# Reading an antibody interface with KmtR

The target is the HTH-type transcriptional regulator KmtR: MYARDNESGANPVQEQPTGEQVETAVAAFRLLSDGTRLRLMWLLSSAEYDVGSLAESLQVARPSVSQHLAKLRYAGLVRTRRDGRRVLYRARDSHVRSLIKEALFHADHEISGQPRHD

The starting antibody Fv, with VH and VL each numbered sequentially: VH: QVQLQQSGPRLVRPSQTLSLTCAISGDELNKDGSQSSWIRQSPSRGLEWLGRTWFFDEWVNDYAVSVKSRITVNPDTSRNQFTLQLNSVTPEDTALYYCARARPESSKGAPYTFEYWGQGTLVTVSS VL: QSALTQPASVSGSPGQSITISCTGTSSDVGRFTILNWYQQHPDKAPKVLLYEARKRPSGVSSRFSGSKSGNTASLTISGLQAEDQADYHCSSYRVTFETVFGGGTKLTVL

Predicted starting complex, target first:
């Protein structure tokens, strides 16, 4: 059991993210700064898809989708399983899903909060 | 065949908690990627999705913003069922309540398609 | 109010074709890659009619077809029959992972 005591009396210290934590988070944001990859992660956060289904849904060529998925998989944002001859993709876990959800919820809130002018 | 059987009270007093249960037969609640939702219907609001629970490596929930502060959807794997709890109900919560499931065998992205529905439970919120 | 707008009612005579629209708000643009249509007869639960805007499940008549253009999806029923008299609902999936339904359309077969 660990307890933190910030009543040292001289210099209270707050724990900061480690360099490794920051680098890992920055790598994920860099990958998500692409519109196609963000849309892929949105689809993959709610279901499993093969490359063909993703390409059809986004109307993007299969080789392009495959290249984006390879980047996402290498960065640990997606994972795969085999289903016969098919490879199915999904967001790696609930944390990745939550990241996508909150980013898009924020964007949706910002857009809906602006006054409309005609 | 997959069937959803609903149960729960039909009358709930204002300020109390509405609790409904949906029992699944012919499928497993925790089949990976499957979603289990509660949807209600009233003349004034039409069909209104309330929330879901699903197994996505672990149990996750999504709730409609309109009820987010009052709703809980709980899976019960041991009984192969899921429940709705809606707190602090008012007469505006009077509606026909459905449970529904999206089947993940459509691995091509049909988890948003409610293929299976319960029989519906008309719940009245009144003194 | 509903994020998806449908006409409250439509009517047609047997043998005719009718179209029911489902229009999203500007914040829903692009969400219609995941759009479903449901048919609901009185006192029955909704039944999947189309998924992914235009795909028919097994057992659904080819008289039902779907399309989308811009911010509007359409359900077309050709060769209208008395049994098509029902309520029709569209649904989509918001970027925030919420499911939303249109207000519903009552189809009357004259």
């Amino acid at each position: 059991m660990y307890a933190r005591d910030n009543e040292s009396g001289a210099n209270p210290v707050q724990e900061q993210p480690t360099g490794e934590q920051v680098e890992t988070a920055v790598a994920a944001f860099r990958l998500l700064s692409d519109g196609t990859r963000l849309r892929l992660m949105w689809l993959l956060s709610s279901a499993e898809y093969d490359v063909g289904s993703l390409a059809e849904s986004l109307q993007v060529a299969r080789p392009s989708v495959s290249q984006h998925l390879a980047k996402l998989r290498y960065a640990g944002l997606v994972r795969t399983r085999r289903d016969g001859r098919r490879v199915l993709y999904r967001a790696r876990d609930s944390h990745v899903r939550s990241l996508i959800k909150e980013a898009l919820f924020h964007a949706d809130h910002e857009i809906s909060g602006q006054p409309r002018h005609d | 065949q997959v069937q959803l059987q609903q149960s729960g009270p039909r009358l709930v007093r204002p300020s109390q908690t509405l609790s409904l249960t949906c029992a699944i037969s012919g499928d497993e609640l925790n089949k990976d990627g499957s979603q289990s939702s509660w949807i209600r219907q009233s003349p004034s609001r039409g069909l209104e999705w309330l929330g879901r629970t699903w197994f996505f490596d672990e149990w996750v929930n999504d709730y409609a913003v309109s009820v987010k502060s009052r709703i809980t959807v709980n899976p019960d794997t041991s009984r192969n069922q899921f429940t709705l709890q809606l707190n602090s109900v008012t007469p505006e919560d009077t509606a026909l309540y459905y449970c529904a499931r999206a089947r993940p065998e459509s691995s091509k992205g049909a988890p948003y398609t409610f293929e299976y529905w319960g029989q519906g439970t008309l719940v009245t919120v009144s003194s | 109010q509903s994020a998806l707008t449908q006409p409250a009612s439509v009517s047609g005579s047997p043998g005719q074709s009718i179209t029911i629209s489902c229009t999203g708000t500007s914040s829903d643009v692009g969400r219609f890659t995941i759009l479903n249509w449901y048919q609901q007869h009185p006192d029955k639960a909704p039944k999947v009619l189309l998924y992914e805007a235009r795909k028919r499940p097994s057992g659904v008549s080819s008289r039902f077809s779907g399309s989308k253009s811009g911010n509007t999806a359409s359900l077309t029923i050709s060769g209208l029959q008395a049994e098509d008299q029902a309520d029709y609902h569209c649904s989509s999936y918001r970027v925030t992972f919420e499911t939303v339904f249109g207000g519903g359309t009552k189809l009357t077969v004259l």

All structures and binding outcomes here are computed predictions, not laboratory measurements.

## CDR-H3 and the light-chain loops

VH G109 only grazes target A47, E48 and Y49. Does G109V improve binding, or is it a liability?

Prediction: Neither; it's neutral. Valine finds no lasting contact, so the starting design remains the reference, the best so far and the basis for the next candidate.

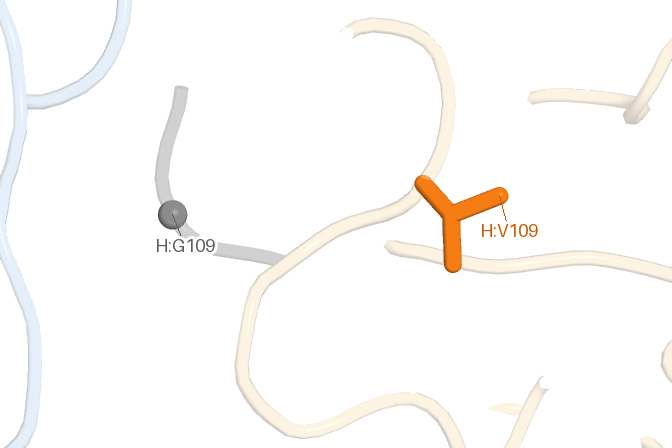
VH G109V, with the old binder laid onto the new pose, the old side chain gray and the new orange; target residues, blue elsewhere, are too distant to draw. These views use one predicted model apiece and draw its polar contacts as dashes; only those that persist from model to model count as bonds in the text.

VL R94 forms a salt bridge with target D108. Is the R94Y candidate a stronger binder than the reference?

Prediction: No, equivalent. Tyrosine only brushes target W42 and D108. A new salt bridge from VL R54 to target E56 may offset the lost one. Arginine stays.

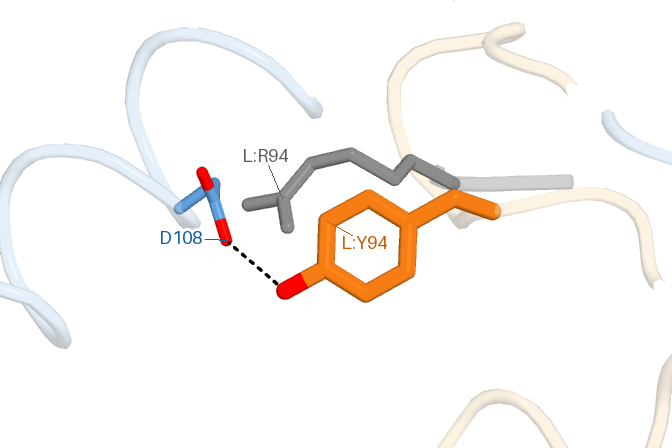
VL R94Y beside target D108.

VL I34 makes glancing contact with target L43. Does the I34D candidate still hold onto KmtR as well as before?

Prediction: Yes, just as well. Aspartate has no stable partner, suggesting that the original contact contributes little. The reference is unchanged.

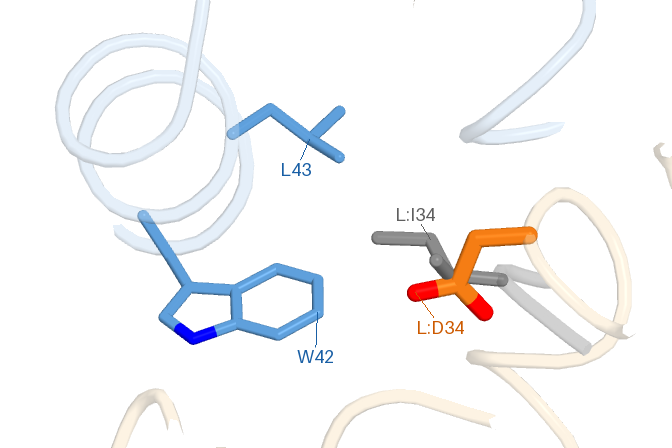
VL I34D with target W42 and L43.

## The heavy chain around target S46 and R90

VH F56, in CDR-H2, rests against target S45, R90, A91, D93 and R97. Does F56W help binding or hurt it?

Prediction: Neither. Tryptophan keeps target S45, R90 and A91 but trades D93 and R97 for S46 and A47. The larger ring appears to fit without adding anything, and phenylalanine stays.

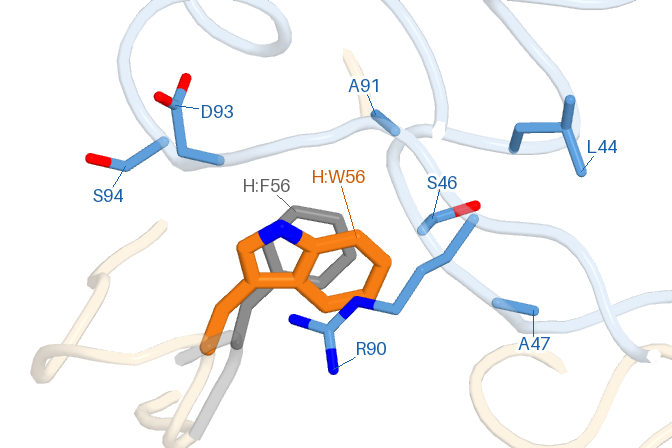
VH F56W among target residues including S46, A47, R90 and A91.

VH Y112, in CDR-H3, lies against target S46 and hydrogen-bonds to it. Does Y112Q make a stronger binder?

Prediction: No, an equivalent one. Glutamine makes no lasting contact, but VH F56, D57 and P111 gain packing against target S94, D93 and S46, respectively, which may compensate. The mutation is not kept.

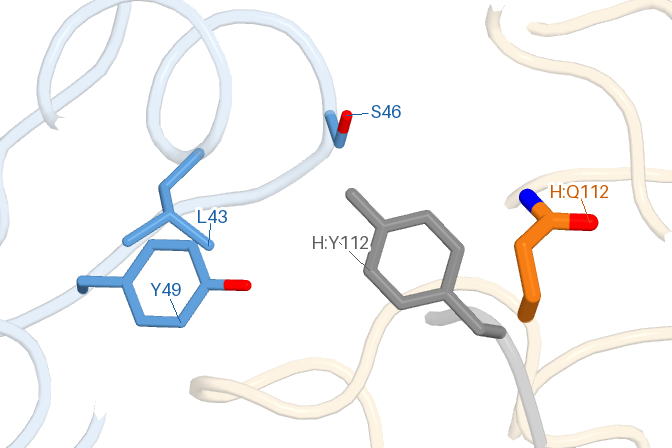
VH Y112Q with target L43, S46 and Y49.

With VH Y112 still bonded to target S46 in the reference, does the Y112H candidate hold on as well?

Prediction: Yes, and even better, so it becomes the reference. Histidine keeps the hydrogen bond. VH P111 now meets target Y49, and VL T33 meets target W42 and L43, although VL V95 loses its backbone hydrogen bond to target W42. A smaller ring that retains the polar contact may let neighboring loops settle closer.

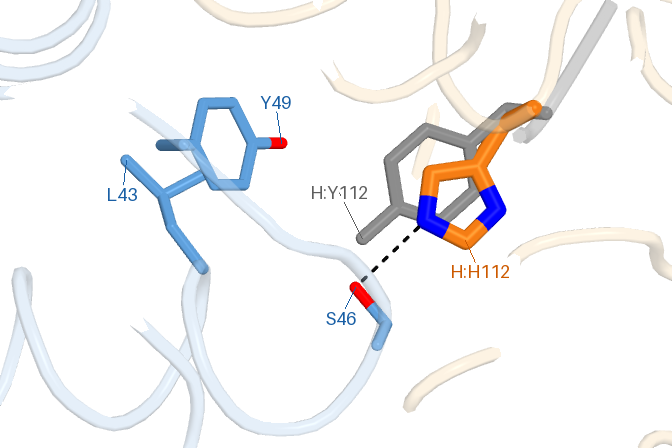
VH Y112H with target L43, S46 and Y49.

Back in CDR-H2, VH F56 still touches target S45, R90, A91, D93 and R97. Does F56K improve binding, or is it a liability?

Prediction: It's a large liability, and is discarded. Lysine contacts only target R90. Packing is also lost between VH E58 and target S94, and between VL T33 and target L43. New contacts, including a salt bridge from VH D57 to target R90, do not rescue it. Lysine probably offers too little nonpolar surface while bringing positive charge near the target's arginines.

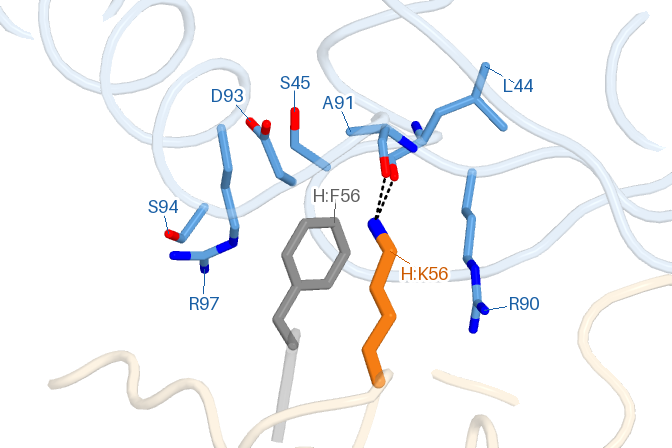
VH F56K among target residues including R90, D93 and R97.

## CDR-L3 and CDR-H3

VL V95 sits against target L104 and D108. Is the V95F candidate a stronger binder than the reference?

Prediction: No, equivalent. Phenylalanine touches the same residues, so its extra bulk seems to buy nothing, and packing elsewhere shows both gain and loss. Valine stays.

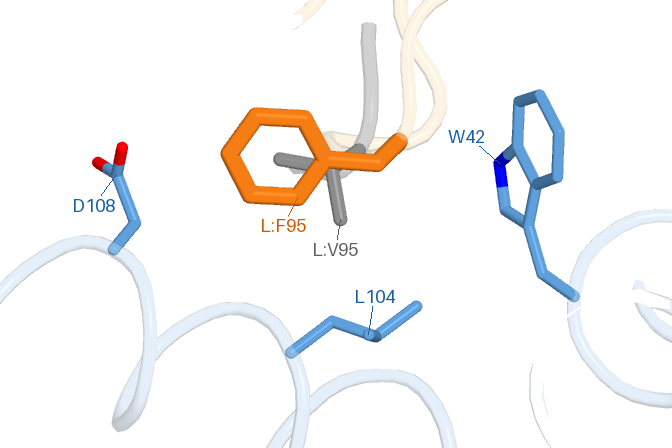
VL V95F with target W42, L104 and D108.

VH H112 hydrogen-bonds to target S46. Does the antibody hold on as well with H112W?

Prediction: No, it holds on less well, and histidine stays. Tryptophan loses the bond and only skims target A47 and Y49. Despite some gains elsewhere, VL T33 loses its packing with target W42 and L43, as does VL I34 with target L43. Since glutamine matches tyrosine without that hydrogen bond, its loss may be only part of the cost: the bulky ring probably also holds CDR-L1 away.

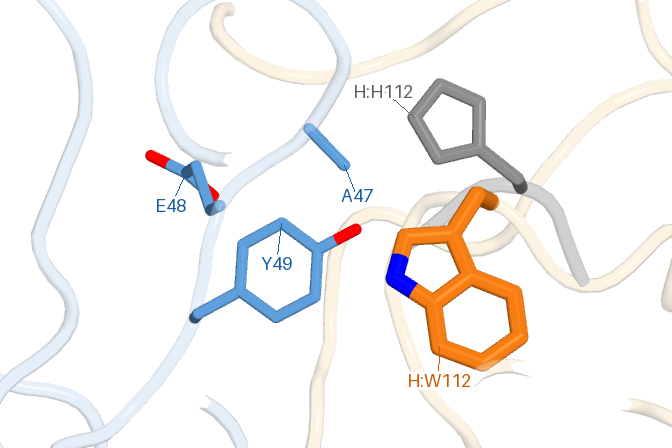
VH H112W near target A47, E48 and Y49, with the old binder laid onto the new pose.

VH E105, also in CDR-H3, has no stable contact with KmtR. Is E105I an improvement or a liability?

Prediction: It improves binding and joins the reference. Isoleucine leans against target Y49 and makes a backbone hydrogen bond to target R86, while VH E58 loses its packing with target S94. A branched, nonpolar side chain plausibly suits the tyrosine ring, and removing a negative charge near target E48 and D50 may help too.

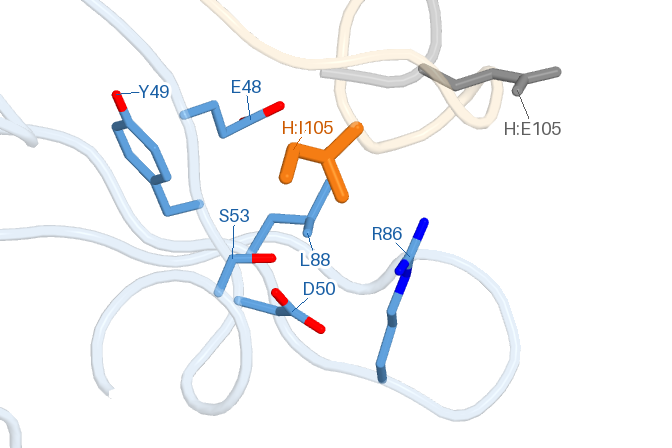
VH E105I with target residues including E48, Y49, D50 and R86, the old binder laid onto the new pose.

## The light-chain rim

VL G30, in CDR-L1, just reaches target W42. Is the G30D candidate a stronger binder?

Prediction: No, equivalent, so glycine stays. Aspartate does form a salt bridge with target R39. Charged groups must shed water to pair up, a cost that may cancel the benefit here.

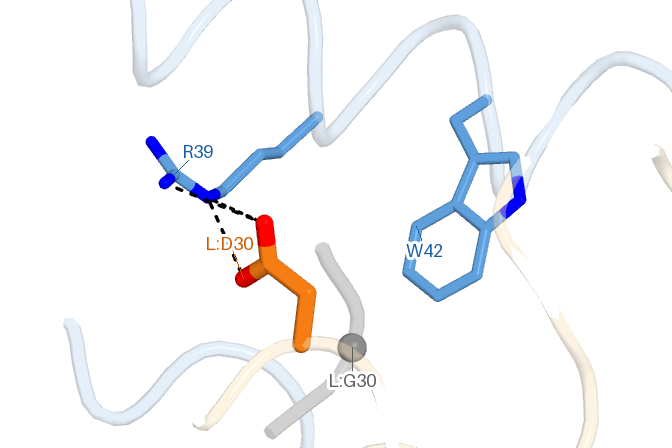
VL G30D beside target R39 and W42.

VL E98, in CDR-L3, has no consistent partner on the target. Does the E98D candidate hold on as well as before?

Prediction: No, less well, and glutamate stays. Aspartate has no partner either, yet VL T33 loses its packing with target W42 and L43, and VL R94 its salt bridge to target D108. Direct contacts don't explain this; the shorter side chain may alter how the loops sit.

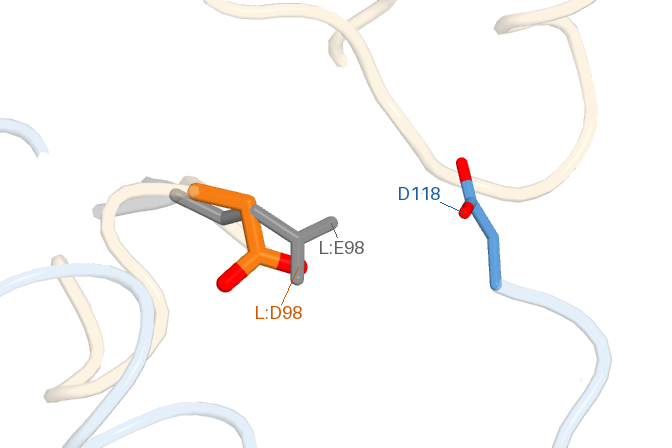
VL E98D with target D118.

## CDR-H2 and CDR-L3

In the current reference, VH F56 contacts target R90, A91 and D93. Does F56L improve binding, or is it a liability?

Prediction: It improves binding and is carried forward. Leucine keeps those contacts, adds target R97, and makes backbone hydrogen bonds to target R79 and R90. VH D32 gains contacts with target R81, and VH W54 with target R90, although VH D57 loses its salt bridge to target R79. Taken with tryptophan and lysine, this suggests that the site needs nonpolar packing, and that a smaller side chain lets the backbone approach.

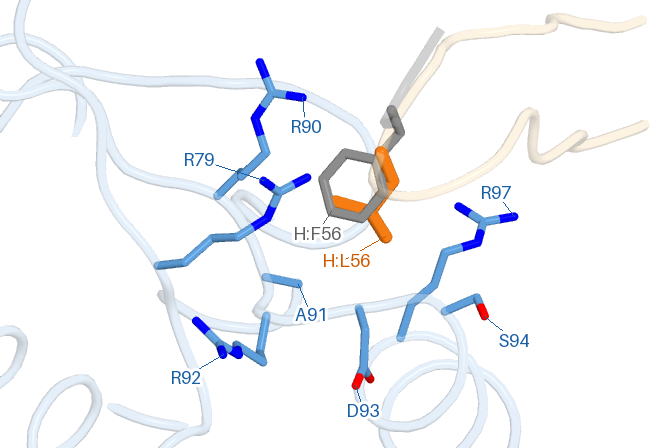
VH F56L among target residues including R79, R90, A91, D93 and R97.

VL R94 now makes a backbone hydrogen bond to target W42. Is the R94M candidate stronger than the reference?

Prediction: No, equivalent. Methionine keeps that bond, as a backbone interaction allows, while VH H112 loses its hydrogen bond to target S46. As with tyrosine here, the charge appears dispensable. The reference stands.

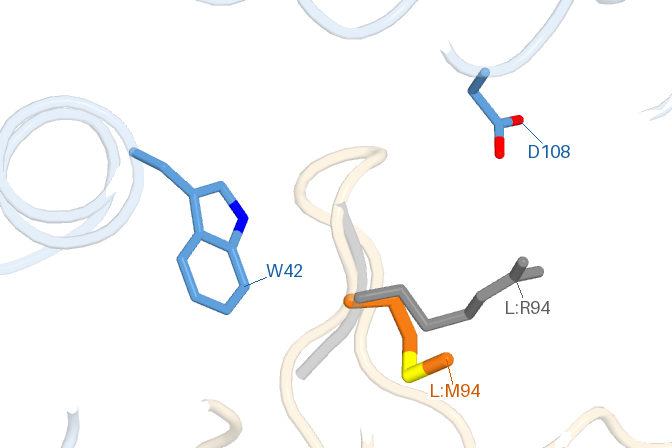
VL R94M with target W42 and D108.

## The whole interface

The best design carries VH F56L, E105I and Y112H, with VL unchanged. It is predicted to bind far better than the start, and its interface is modelled with confidence.

Its sequence: VH: QVQLQQSGPRLVRPSQTLSLTCAISGDELNKDGSQSSWIRQSPSRGLEWLGRTWFLDEWVNDYAVSVKSRITVNPDTSRNQFTLQLNSVTPEDTALYYCARARPISSKGAPHTFEYWGQGTLVTVSS VL: QSALTQPASVSGSPGQSITISCTGTSSDVGRFTILNWYQQHPDKAPKVLLYEARKRPSGVSSRFSGSKSGNTASLTISGLQAEDQADYHCSSYRVTFETVFGGGTKLTVL

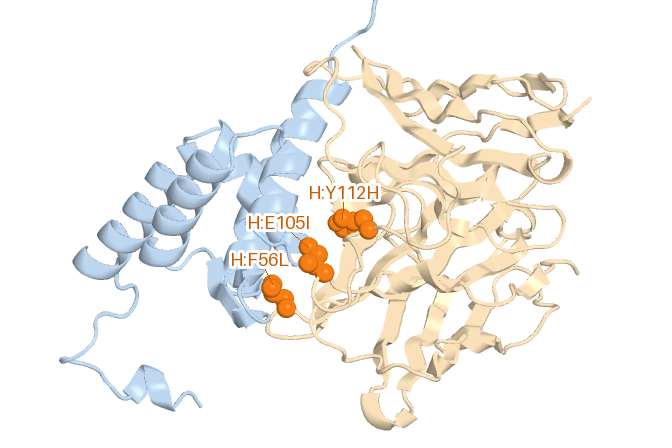
The final complex, with KmtR pale blue, the antibody pale orange and the side chains that differ from the start as orange spheres.

In this model, CDR-H2 covers the area around target R90 and R97, while CDR-H3 reaches target S46, Y49 and R86. VH D32 forms salt bridges with target R81 and R90, and VH D62 with target R97 and K101. The aromatic rings of VH W54, VL Y93 and VL F97 cover the stretch from target W42 to A47. These acidic and aromatic positions are never mutated, so their importance is inferred from contacts alone.

The predictions favor a compact, nonpolar side chain at VH 56, a branched hydrophobic one at VH 105 against target Y49, and a small hydrogen-bonding ring at VH 112 beside target S46. They give no reward for extra bulk at VH 109 or VL 95, or for a new salt bridge from VL 30. They argue against lysine at VH 56, tryptophan at VH 112, and shortening VL E98, even though that glutamate has no lasting contact with KmtR.